# Mutating an antibody Fv against the antitoxin HigA

The starting design is an antibody Fv that lies across the N-terminal loop and first helix of HigA, an addiction module antidote protein from Pseudomonadota.

Target: MSLVTHPSHPGEVLMELYLLPLEMSMITLAKRLDVPRTRIERLVRGQTALSADTAMRLAAFFETTPEFWMNLQRAWDLACVRETVDLSGIRPLEKKLGQAVEPPPMLGAIQAN

Starting design: VH: EVQLQQSGAELVKPGASVKLSCTASGFTDDVTLLHWVKQRPEKGLEWIGRIYPKFGVTKYDPKFQDKATITADTSSNTAYLQLSSLTSEDTAVYYCAGTFLVNLAYWGQGTTLTVSS VL: DIQMTQSPASLSASVGETVTITCRASGNINNRLAWYQQKQGKSPQLLVYNAKYLVDGVPSRFSGSGSGTQYSLKINSLQPEDFGSYYCQHASSTYGTFGGGTKLEIK

The predicted pose of the binder on its target:
Amino acid sequence: MSLVTHPSHPGEVLMELYLLPLEMSMITLAKRLDVPRTRIERLVRGQTALSADTAMRLAAFFETTPEFWMNLQRAWDLACVRETVDLSGIRPLEKKLGQAVEPPPMLGAIQAN
Amino acid sequence: EVQLQQSGAELVKPGASVKLSCTASGFTDDVTLLHWVKQRPEKGLEWIGRIYPKFGVTKYDPKFQDKATITADTSSNTAYLQLSSLTSEDTAVYYCAGTFLVNLAYWGQGTTLTVSS
Amino acid sequence: DIQMTQSPASLSASVGETVTITCRASGNINNRLAWYQQKQGKSPQLLVYNAKYLVDGVPSRFSGSGSGTQYSLKINSLQPEDFGSYYCQHASSTYGTFGGGTKLEIK
Repeated sequence: MSLVTHPSHPGEVLMELYLLPLEMSMITLAKRLDVPRTRIERLVRGQTALSADTAMRLAAFFETTPEFWMNLQRAWDLACVRETVDLSGIRPLEKKLGQAVEPPPMLGAIQAN
Repeated sequence: EVQLQQSGAELVKPGASVKLSCTASGFTDDVTLLHWVKQRPEKGLEWIGRIYPKFGVTKYDPKFQDKATITADTSSNTAYLQLSSLTSEDTAVYYCAGTFLVNLAYWGQGTTLTVSS
Repeated sequence: DIQMTQSPASLSASVGETVTITCRASGNINNRLAWYQQKQGKSPQLLVYNAKYLVDGVPSRFSGSGSGTQYSLKINSLQPEDFGSYYCQHASSTYGTFGGGTKLEIK
């Protein structure tokens, strides 16, 4: 994130960092993960989100954390929304709890009786 | 922040071999592949090859297939480039570079190799 | 193997000028193209990834464009710190082919 500002879809990460360098087909991965081939194909094409179920399976197989995969999906989702969302009409919540009127500190308040 | 520290300059004779090193510090899961790049004096960048240290798989440019051997020791976060049968054509600066995804985001400082009789 | 043809090989320009460097791939690389800057005596640095996105901290006077097999790096309003060499690369997990480079010199 620090050097790269536009994240990749998790499917692109799966293809570029796992399938291609390991010379593994989508069919082979689907068999090893015990999922339908189409789940992997759609994910790699960027057509579907990476689900938590898929993240757990990928983490087990490739010995990553499931959080690695879910964080990729989170970054992708936020990036897509940031490019389209209009937040200009939303103002921060005003804080009104705990308000009290206190007198200014009085120099004479320490008068001993 | 990932930093790559390369071994020091080498002066070697033709016909010898040399092993250059590249040690990562501040490593995160962001660095997945490590590449070696050659740059002769006043020349462009030439890709030598790369290693995927987690899985131990390598790829080389065909020009370097019989010249270079790339290895890694994950316990020390160090990658190595061994060059064999050295000639004057091997005189160059050698860079290691680590990826963020597929892009070479992290570069070592370079190691100067001089092959001279 | 994808080959990268970069032009021009050298370019002289004055501060304040706008320059364009081009890179042609021998086959479709689907925007998997990176641009690097190398100043004299220094290691290369990544400037642009996926053809058009600037690395954090790179000035907005740099812009990347292109698709398919044809890509460009444009530098608007050149500054003294922009002189040096520029390289394109097919950014792949398998191979990492560079273009031949462009030396950008002060006129």

All structures and binding effects here are inferred by computation, not observed. Heavy and light chain residues carry H: and L:, target residues have no prefix, and numbering is sequential along each chain.

CDR-H2 covers a hydrophobic patch formed by Leu17, Tyr18, Pro21 and Leu22. CDR-H3 and the region around CDR-L2 hold the loop from Leu3 to His6, while CDR-L1 faces Glu12 and Glu16. Each mutant is built on the reference, the best design so far, and compared with it.

## 1. H:Tyr52Phe and L:Arg32Asp

H:Tyr52 rests on Leu17 and Pro21 and hydrogen-bonds to the Leu17 backbone; L:Arg32 forms salt bridges with Glu12 and Glu16. The pair produces much weaker predicted binding.

No reliable pose emerges. Phenylalanine lacks the bonding hydroxyl and aspartate would repel the glutamates, so either could be responsible.

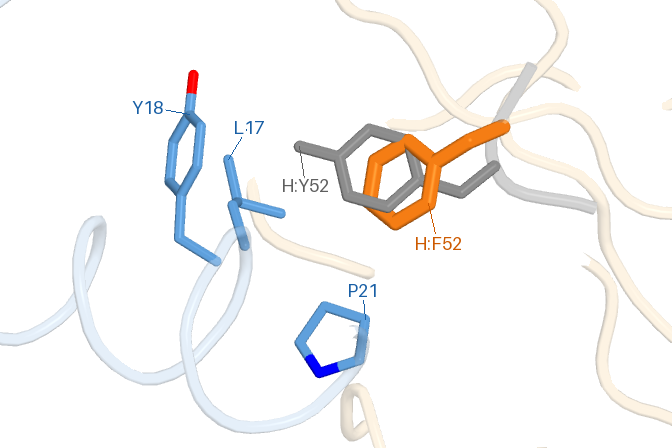
H:Tyr52Phe overlaid on the starting pose near Leu17, Tyr18 and Pro21, with the old side chain gray, the new one orange and target residues blue. These views use one predicted model apiece and draw its polar contacts as dashes; a bond that most other predictions lack is treated as absent in the text.

## 2. L:Tyr53Phe and L:Ser93Tyr

L:Tyr53 lies against His6, and L:Ser93 touches Pro21 and hydrogen-bonds to the Glu16 backbone. Judged against the reference, this mutant's modelled hold is looser.

L:Phe53 keeps its contact. L:Tyr93 reaches Leu20 and Pro21 but gives up the hydrogen bond, and H:Val102 also loses Glu16. That makes the bulky replacement for serine the likelier culprit, though it is not tested alone.

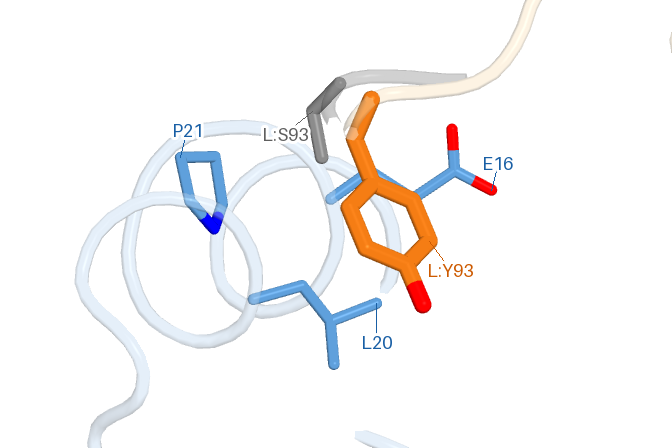
L:Ser93Tyr with Glu16, Leu20 and Pro21.

## 3. H:Arg50Val and H:Ala105Tyr

H:Arg50 only grazes Pro21, as H:Ala105 does Leu3. With both mutations, the complex is expected to form about as readily.

H:Tyr105 settles against Leu3, while H:Val50 has no lasting contact and H:Lys54 loses a hydrogen bond to the Phe62 backbone. Gains and losses may simply cancel.

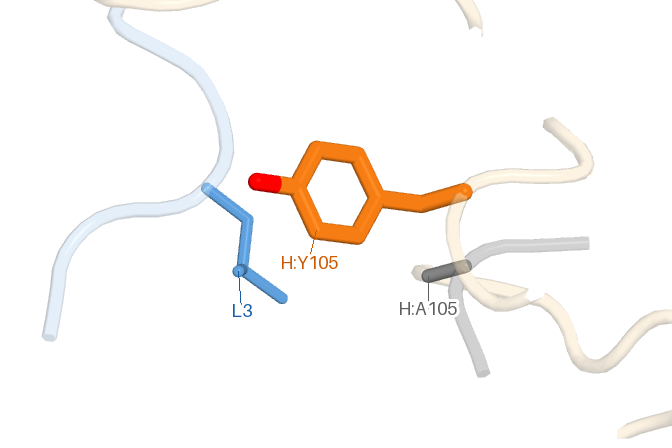
H:Ala105Tyr beside Leu3.

## 4. H:Phe55Met

H:Phe55 sits against Tyr18 and Leu22. What methionine produces is far weaker computed binding.

The mutant has no dependable pose. Methionine is hydrophobic too, so the patch probably needs the broad, rigid face of a ring.

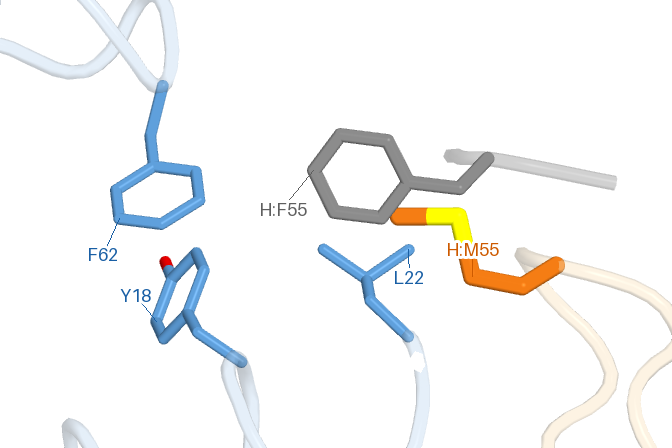
H:Phe55Met with Tyr18, Leu22 and Phe62.

## 5. H:Val102Arg

H:Val102 leans on Glu16. Compared with the reference, the arginine mutant's predicted grip is looser.

H:Arg102 does form salt bridges with Glu12 and Glu16, but L:Arg32 loses its bridge to Glu12 and H:Phe55 loses Tyr18. The arginines seem to compete for an acidic site that is already served.

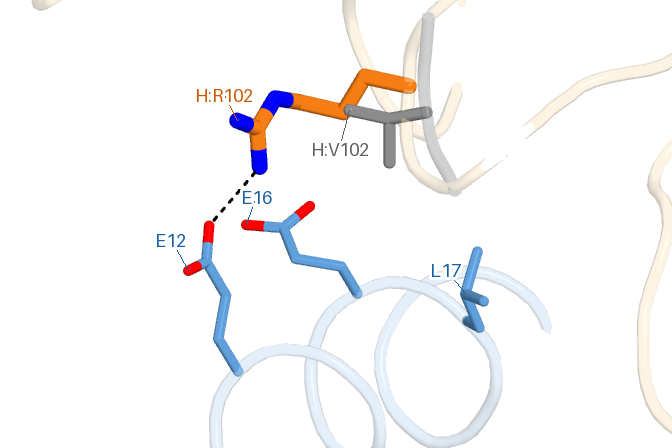
H:Val102Arg with Glu12, Glu16 and Leu17.

## 6. L:Asn50Tyr

L:Asn50 just brushes Ser8. After the mutation, the complex is predicted to form about as readily.

The tyrosine merely skims Glu12, so this position appears to stay peripheral even with a larger side chain.

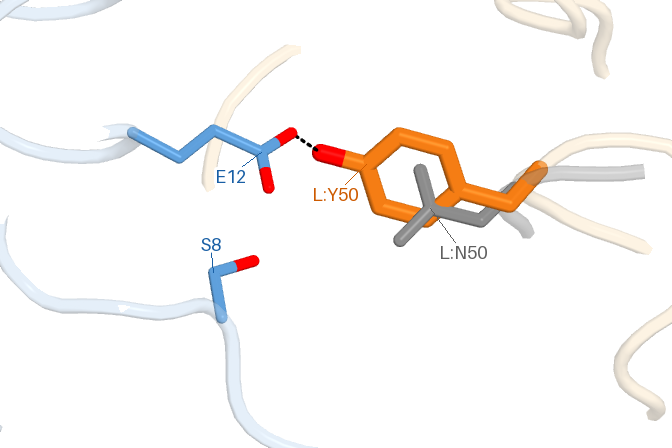
L:Asn50Tyr near Ser8 and Glu12.

## 7. L:Arg32Lys

L:Arg32 pairs with both Glu12 and Glu16. Lysine here produces tighter predicted binding, and this mutant becomes the reference.

L:Lys32 lies against Glu12 and forms a salt bridge with it. The charge is preserved and the smaller head group may fit better, but the contacts alone do not explain the gain.

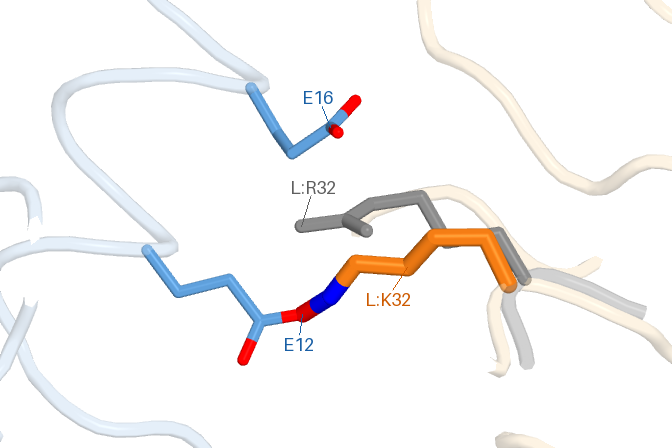
L:Arg32Lys with Glu12 and Glu16.

## 8. H:Lys54Asn and H:Lys59Met

In the new reference, H:Lys54 lightly touches Tyr18, Phe62, Glu63 and Thr64, and H:Lys59 forms a salt bridge with Glu23. Against that design, this mutant's computed hold is far looser.

H:Asn54 falls out of contact and H:Met59 only grazes Glu23. Removing positive charge near target glutamates is a plausible cause, though the lysines' shares cannot be separated.

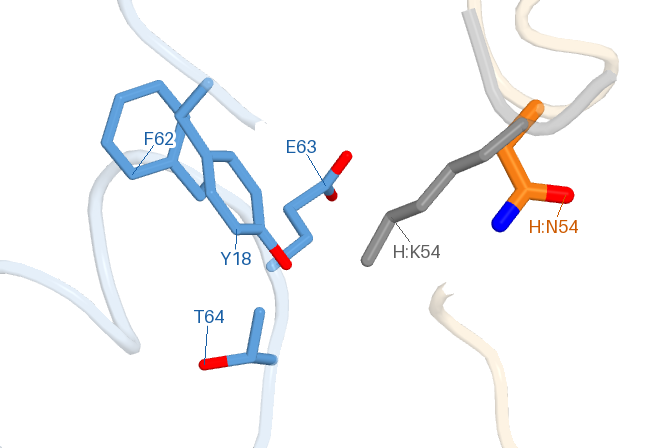
H:Lys54Asn with Tyr18, Phe62, Glu63 and Thr64.

## 9. H:Tyr52His and H:Val102Ile

H:Tyr52 hydrogen-bonds to the Leu17 backbone and touches Pro21, while H:Val102 meets Glu16. With these mutations, the modelled complex forms about as readily, so the reference stays.

Histidine keeps the hydrogen bond, which phenylalanine could not, and now contacts Tyr18 and Leu22. H:Ile102 adds Leu17, but H:Phe55 loses Tyr18 and the bridge to Glu23 goes. It looks like an even trade.

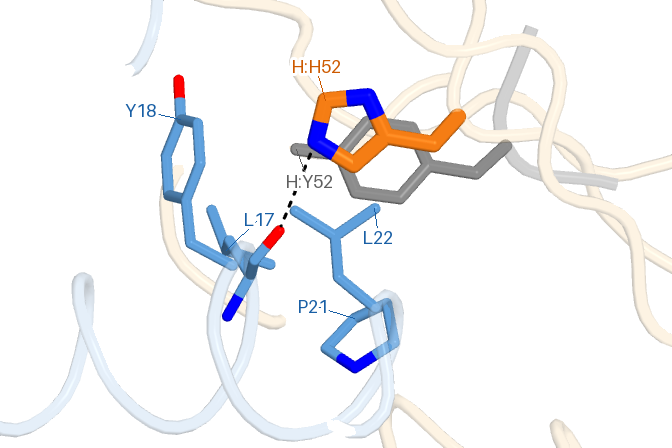
H:Tyr52His with Leu17, Tyr18, Pro21 and Leu22.

## 10. H:Asp29Leu, H:Thr32Val, H:Tyr52His and H:Leu101Ser

H:Asp29 has no stable contact, H:Thr32 and H:Tyr52 both meet Leu17, and H:Leu101 brushes Ser8, Val13 and Leu17. Together the mutations produce tighter predicted binding, and all four carry forward.

H:His52 preserves the tyrosine's contacts, H:Leu29 stays off the target, and H:Val32 and H:Ser101 touch it only lightly. Nearby, H:Leu33 gains Leu17 and Pro21 and H:Lys54 leans on Glu63, although the Glu23 bridge is lost. The loops may be seating better, but no single mutation can take the credit.

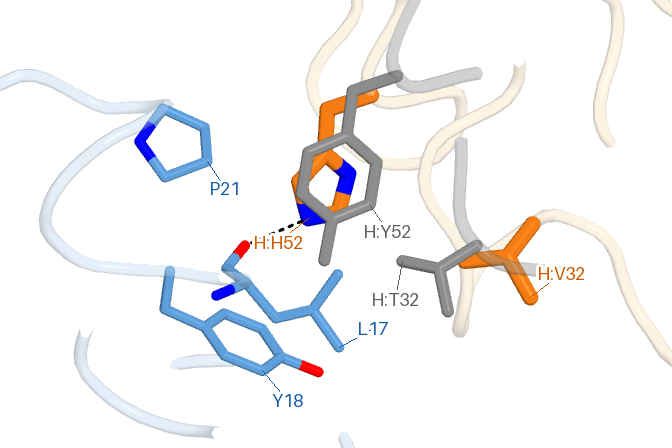
H:Tyr52His and H:Thr32Val with Leu17, Tyr18 and Pro21.

## 11. H:Ser101Asp and H:Ala105Gly

H:Ser101 skims Ser8 and Glu12, and H:Ala105 skims Leu3. Judged against the reference, this mutant's expected hold is firmer, and it becomes the new reference.

H:Asp101 hydrogen-bonds to both the side chain and backbone of Ser8, a good use of a carboxylate, and H:Val102 picks up Val13. H:Gly105 still only grazes Leu3. The aspartate is the more visible explanation, but glycine could help the loop adjust.

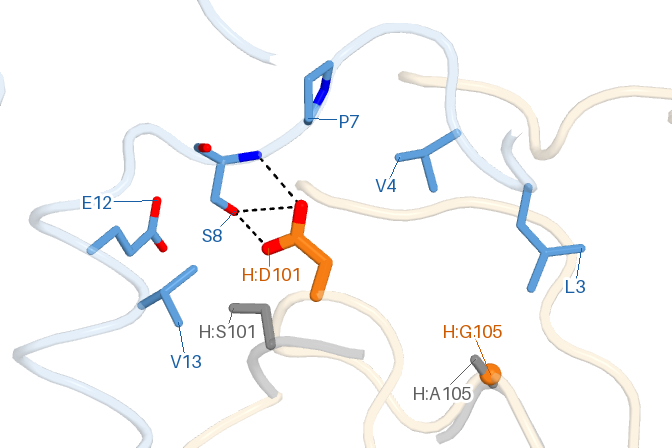
H:Ser101Asp and H:Ala105Gly with Leu3, Ser8, Glu12 and Val13.

## 12. L:Tyr53Glu

L:Tyr53 rests against His6. With glutamate there, the complex is predicted to form less readily.

The His6 contact disappears, the pose shifts, and H:Asp101 loses its bonds to Ser8. A ring here probably helps keep the target's loop aligned with the binder.

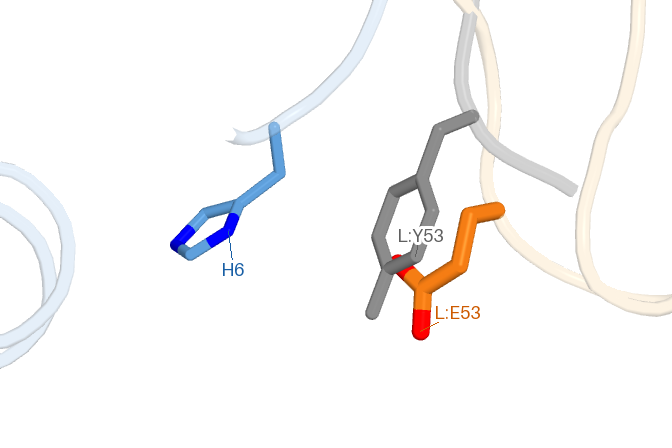
L:Tyr53Glu beside His6.

## 13. H:Phe100Glu

H:Phe100 covers Ser2, Leu3 and Val4. Glutamate leaves computed binding essentially unaltered, and the phenylalanine is kept.

H:Glu100 hydrogen-bonds to Ser2 and the Leu3 backbone, while its Val4 contact and that of H:Tyr106 with Leu3 are lost. Polar bonds apparently make up for the missing hydrophobic contact.

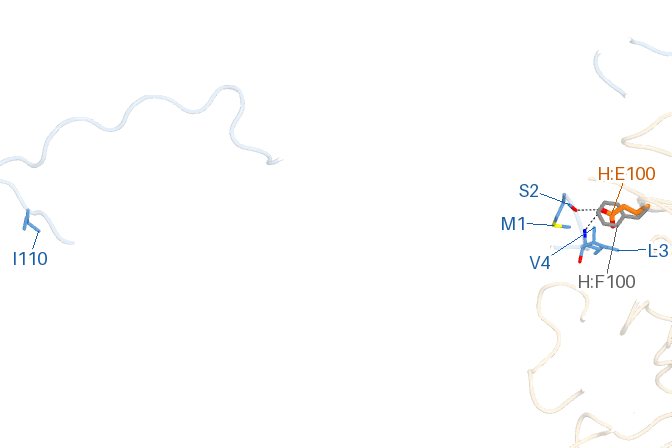
H:Phe100Glu with Ser2, Leu3 and Val4.

## 14. H:Arg50Ala and H:Tyr106Ser

H:Arg50 now lies against Pro21, and H:Tyr106 against Leu3. Relative to the reference, this mutant's modelled grip is much looser.

Neither small replacement keeps contact, and H:Val57 and H:Val102 lose Pro21 and Val13 respectively. Mutant 3 tolerated losing the arginine, which points toward the tyrosine, but the arginine was less engaged there and that mutant also added a ring beside Leu3.

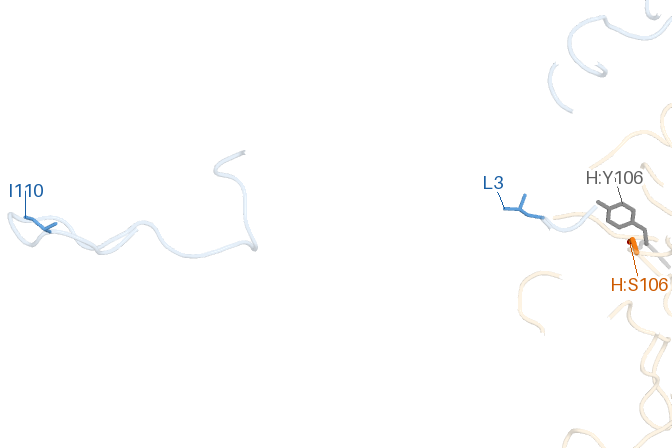
H:Tyr106Ser with Leu3 and Ile110.

## 15. L:Lys32Glu, L:Tyr49Phe, L:Tyr53Trp and L:Ser92Val

L:Lys32 bridges to Glu16 in the current reference, and L:Ser92 brushes the same residue. L:Tyr49 hydrogen-bonds to the backbone of Thr5 and His6, and L:Tyr53 touches His6. With all four mutated, the complex is expected to form far less readily.

L:Glu32 puts a negative charge beside Glu16, and L:Val92 is out of contact. L:Phe49 and L:Trp53 still meet the loop, but the hydroxyl's bonds are gone, as is the backbone bond from L:Asp56 to Leu3. Repulsion and lost hydrogen bonds probably both contribute.

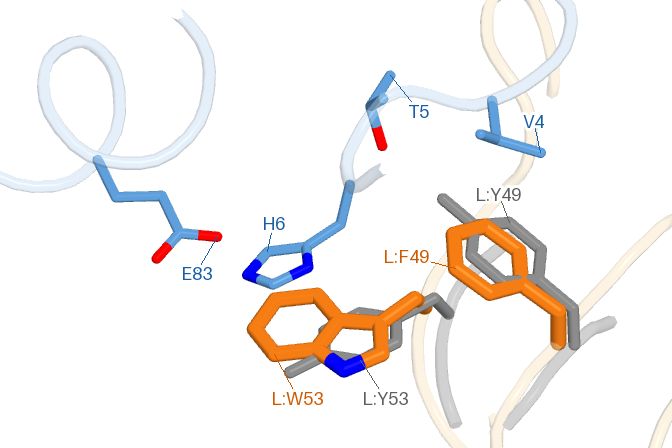
L:Tyr49Phe and L:Tyr53Trp with Val4, Thr5 and His6.

## 16. H:Lys54Asp, H:Thr99Trp, H:Phe100Leu and L:Tyr53Trp

H:Lys54 hydrogen-bonds to the Glu63 backbone, H:Thr99 grazes Leu17, H:Phe100 covers Ser2 to Val4, and L:Tyr53 meets His6. This set produces much weaker predicted binding.

Of the new residues only L:Trp53 keeps contact, and H:Asp101 loses part of its hold on Ser8. Aspartate is a poor match for Glu63 and the CDR-H3 changes may distort that loop, but the blame cannot be divided.

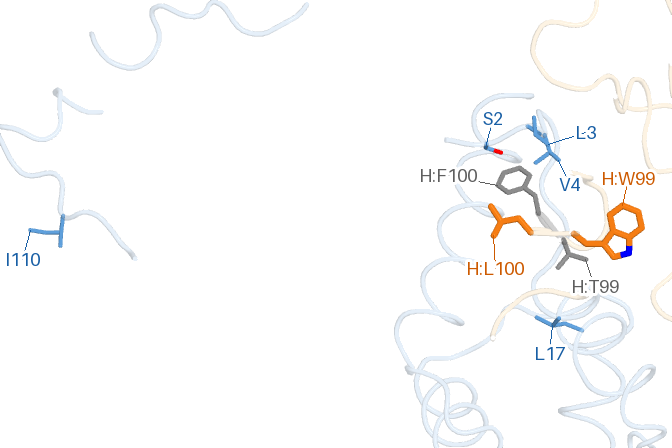
H:Phe100Leu and H:Thr99Trp with Ser2, Leu3, Val4 and Leu17.

## What this target wants

The best design overall is mutant 11, with a confidently modelled interface and far better predicted binding than the start. It carries H:Asp29Leu, H:Thr32Val, H:Tyr52His, H:Leu101Asp, H:Ala105Gly and L:Arg32Lys.

Final design: VH: EVQLQQSGAELVKPGASVKLSCTASGFTLDVVLLHWVKQRPEKGLEWIGRIHPKFGVTKYDPKFQDKATITADTSSNTAYLQLSSLTSEDTAVYYCAGTFDVNLGYWGQGTTLTVSS VL: DIQMTQSPASLSASVGETVTITCRASGNINNKLAWYQQKQGKSPQLLVYNAKYLVDGVPSRFSGSGSGTQYSLKINSLQPEDFGSYYCQHASSTYGTFGGGTKLEIK

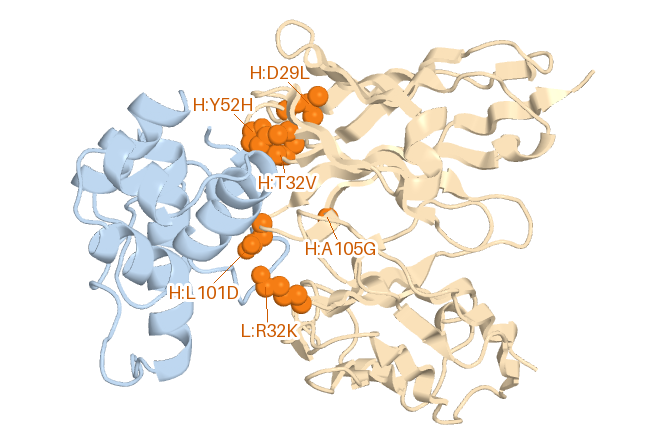
The final complex, with the target pale blue, the binder pale orange and side chains that differ from the start as orange spheres.

At the hydrophobic patch, the predictions favor an aromatic ring at H:55 over Tyr18, Leu22 and Phe62, and tyrosine or histidine at H:52 to bond with the Leu17 backbone. By the glutamates, they favor lysine at L:32, a modest hydrophobic residue at H:102 and, less certainly, a small hydrogen-bonding serine at L:93 and lysine at H:54 near Glu63.

Along the N-terminal loop, they favor a ring at L:53 against His6. Designs with aspartate at H:101 for Ser8, tyrosine at L:49 for the backbone and tyrosine at H:106 for Leu3 also fare best, though none of these is tested alone. H:100 accepts phenylalanine or glutamate.

The predictions argue against acidic residues facing Glu12, Glu16 or Glu63, an extra arginine at H:102, and trading the rings at H:55 or L:53 for flexible side chains.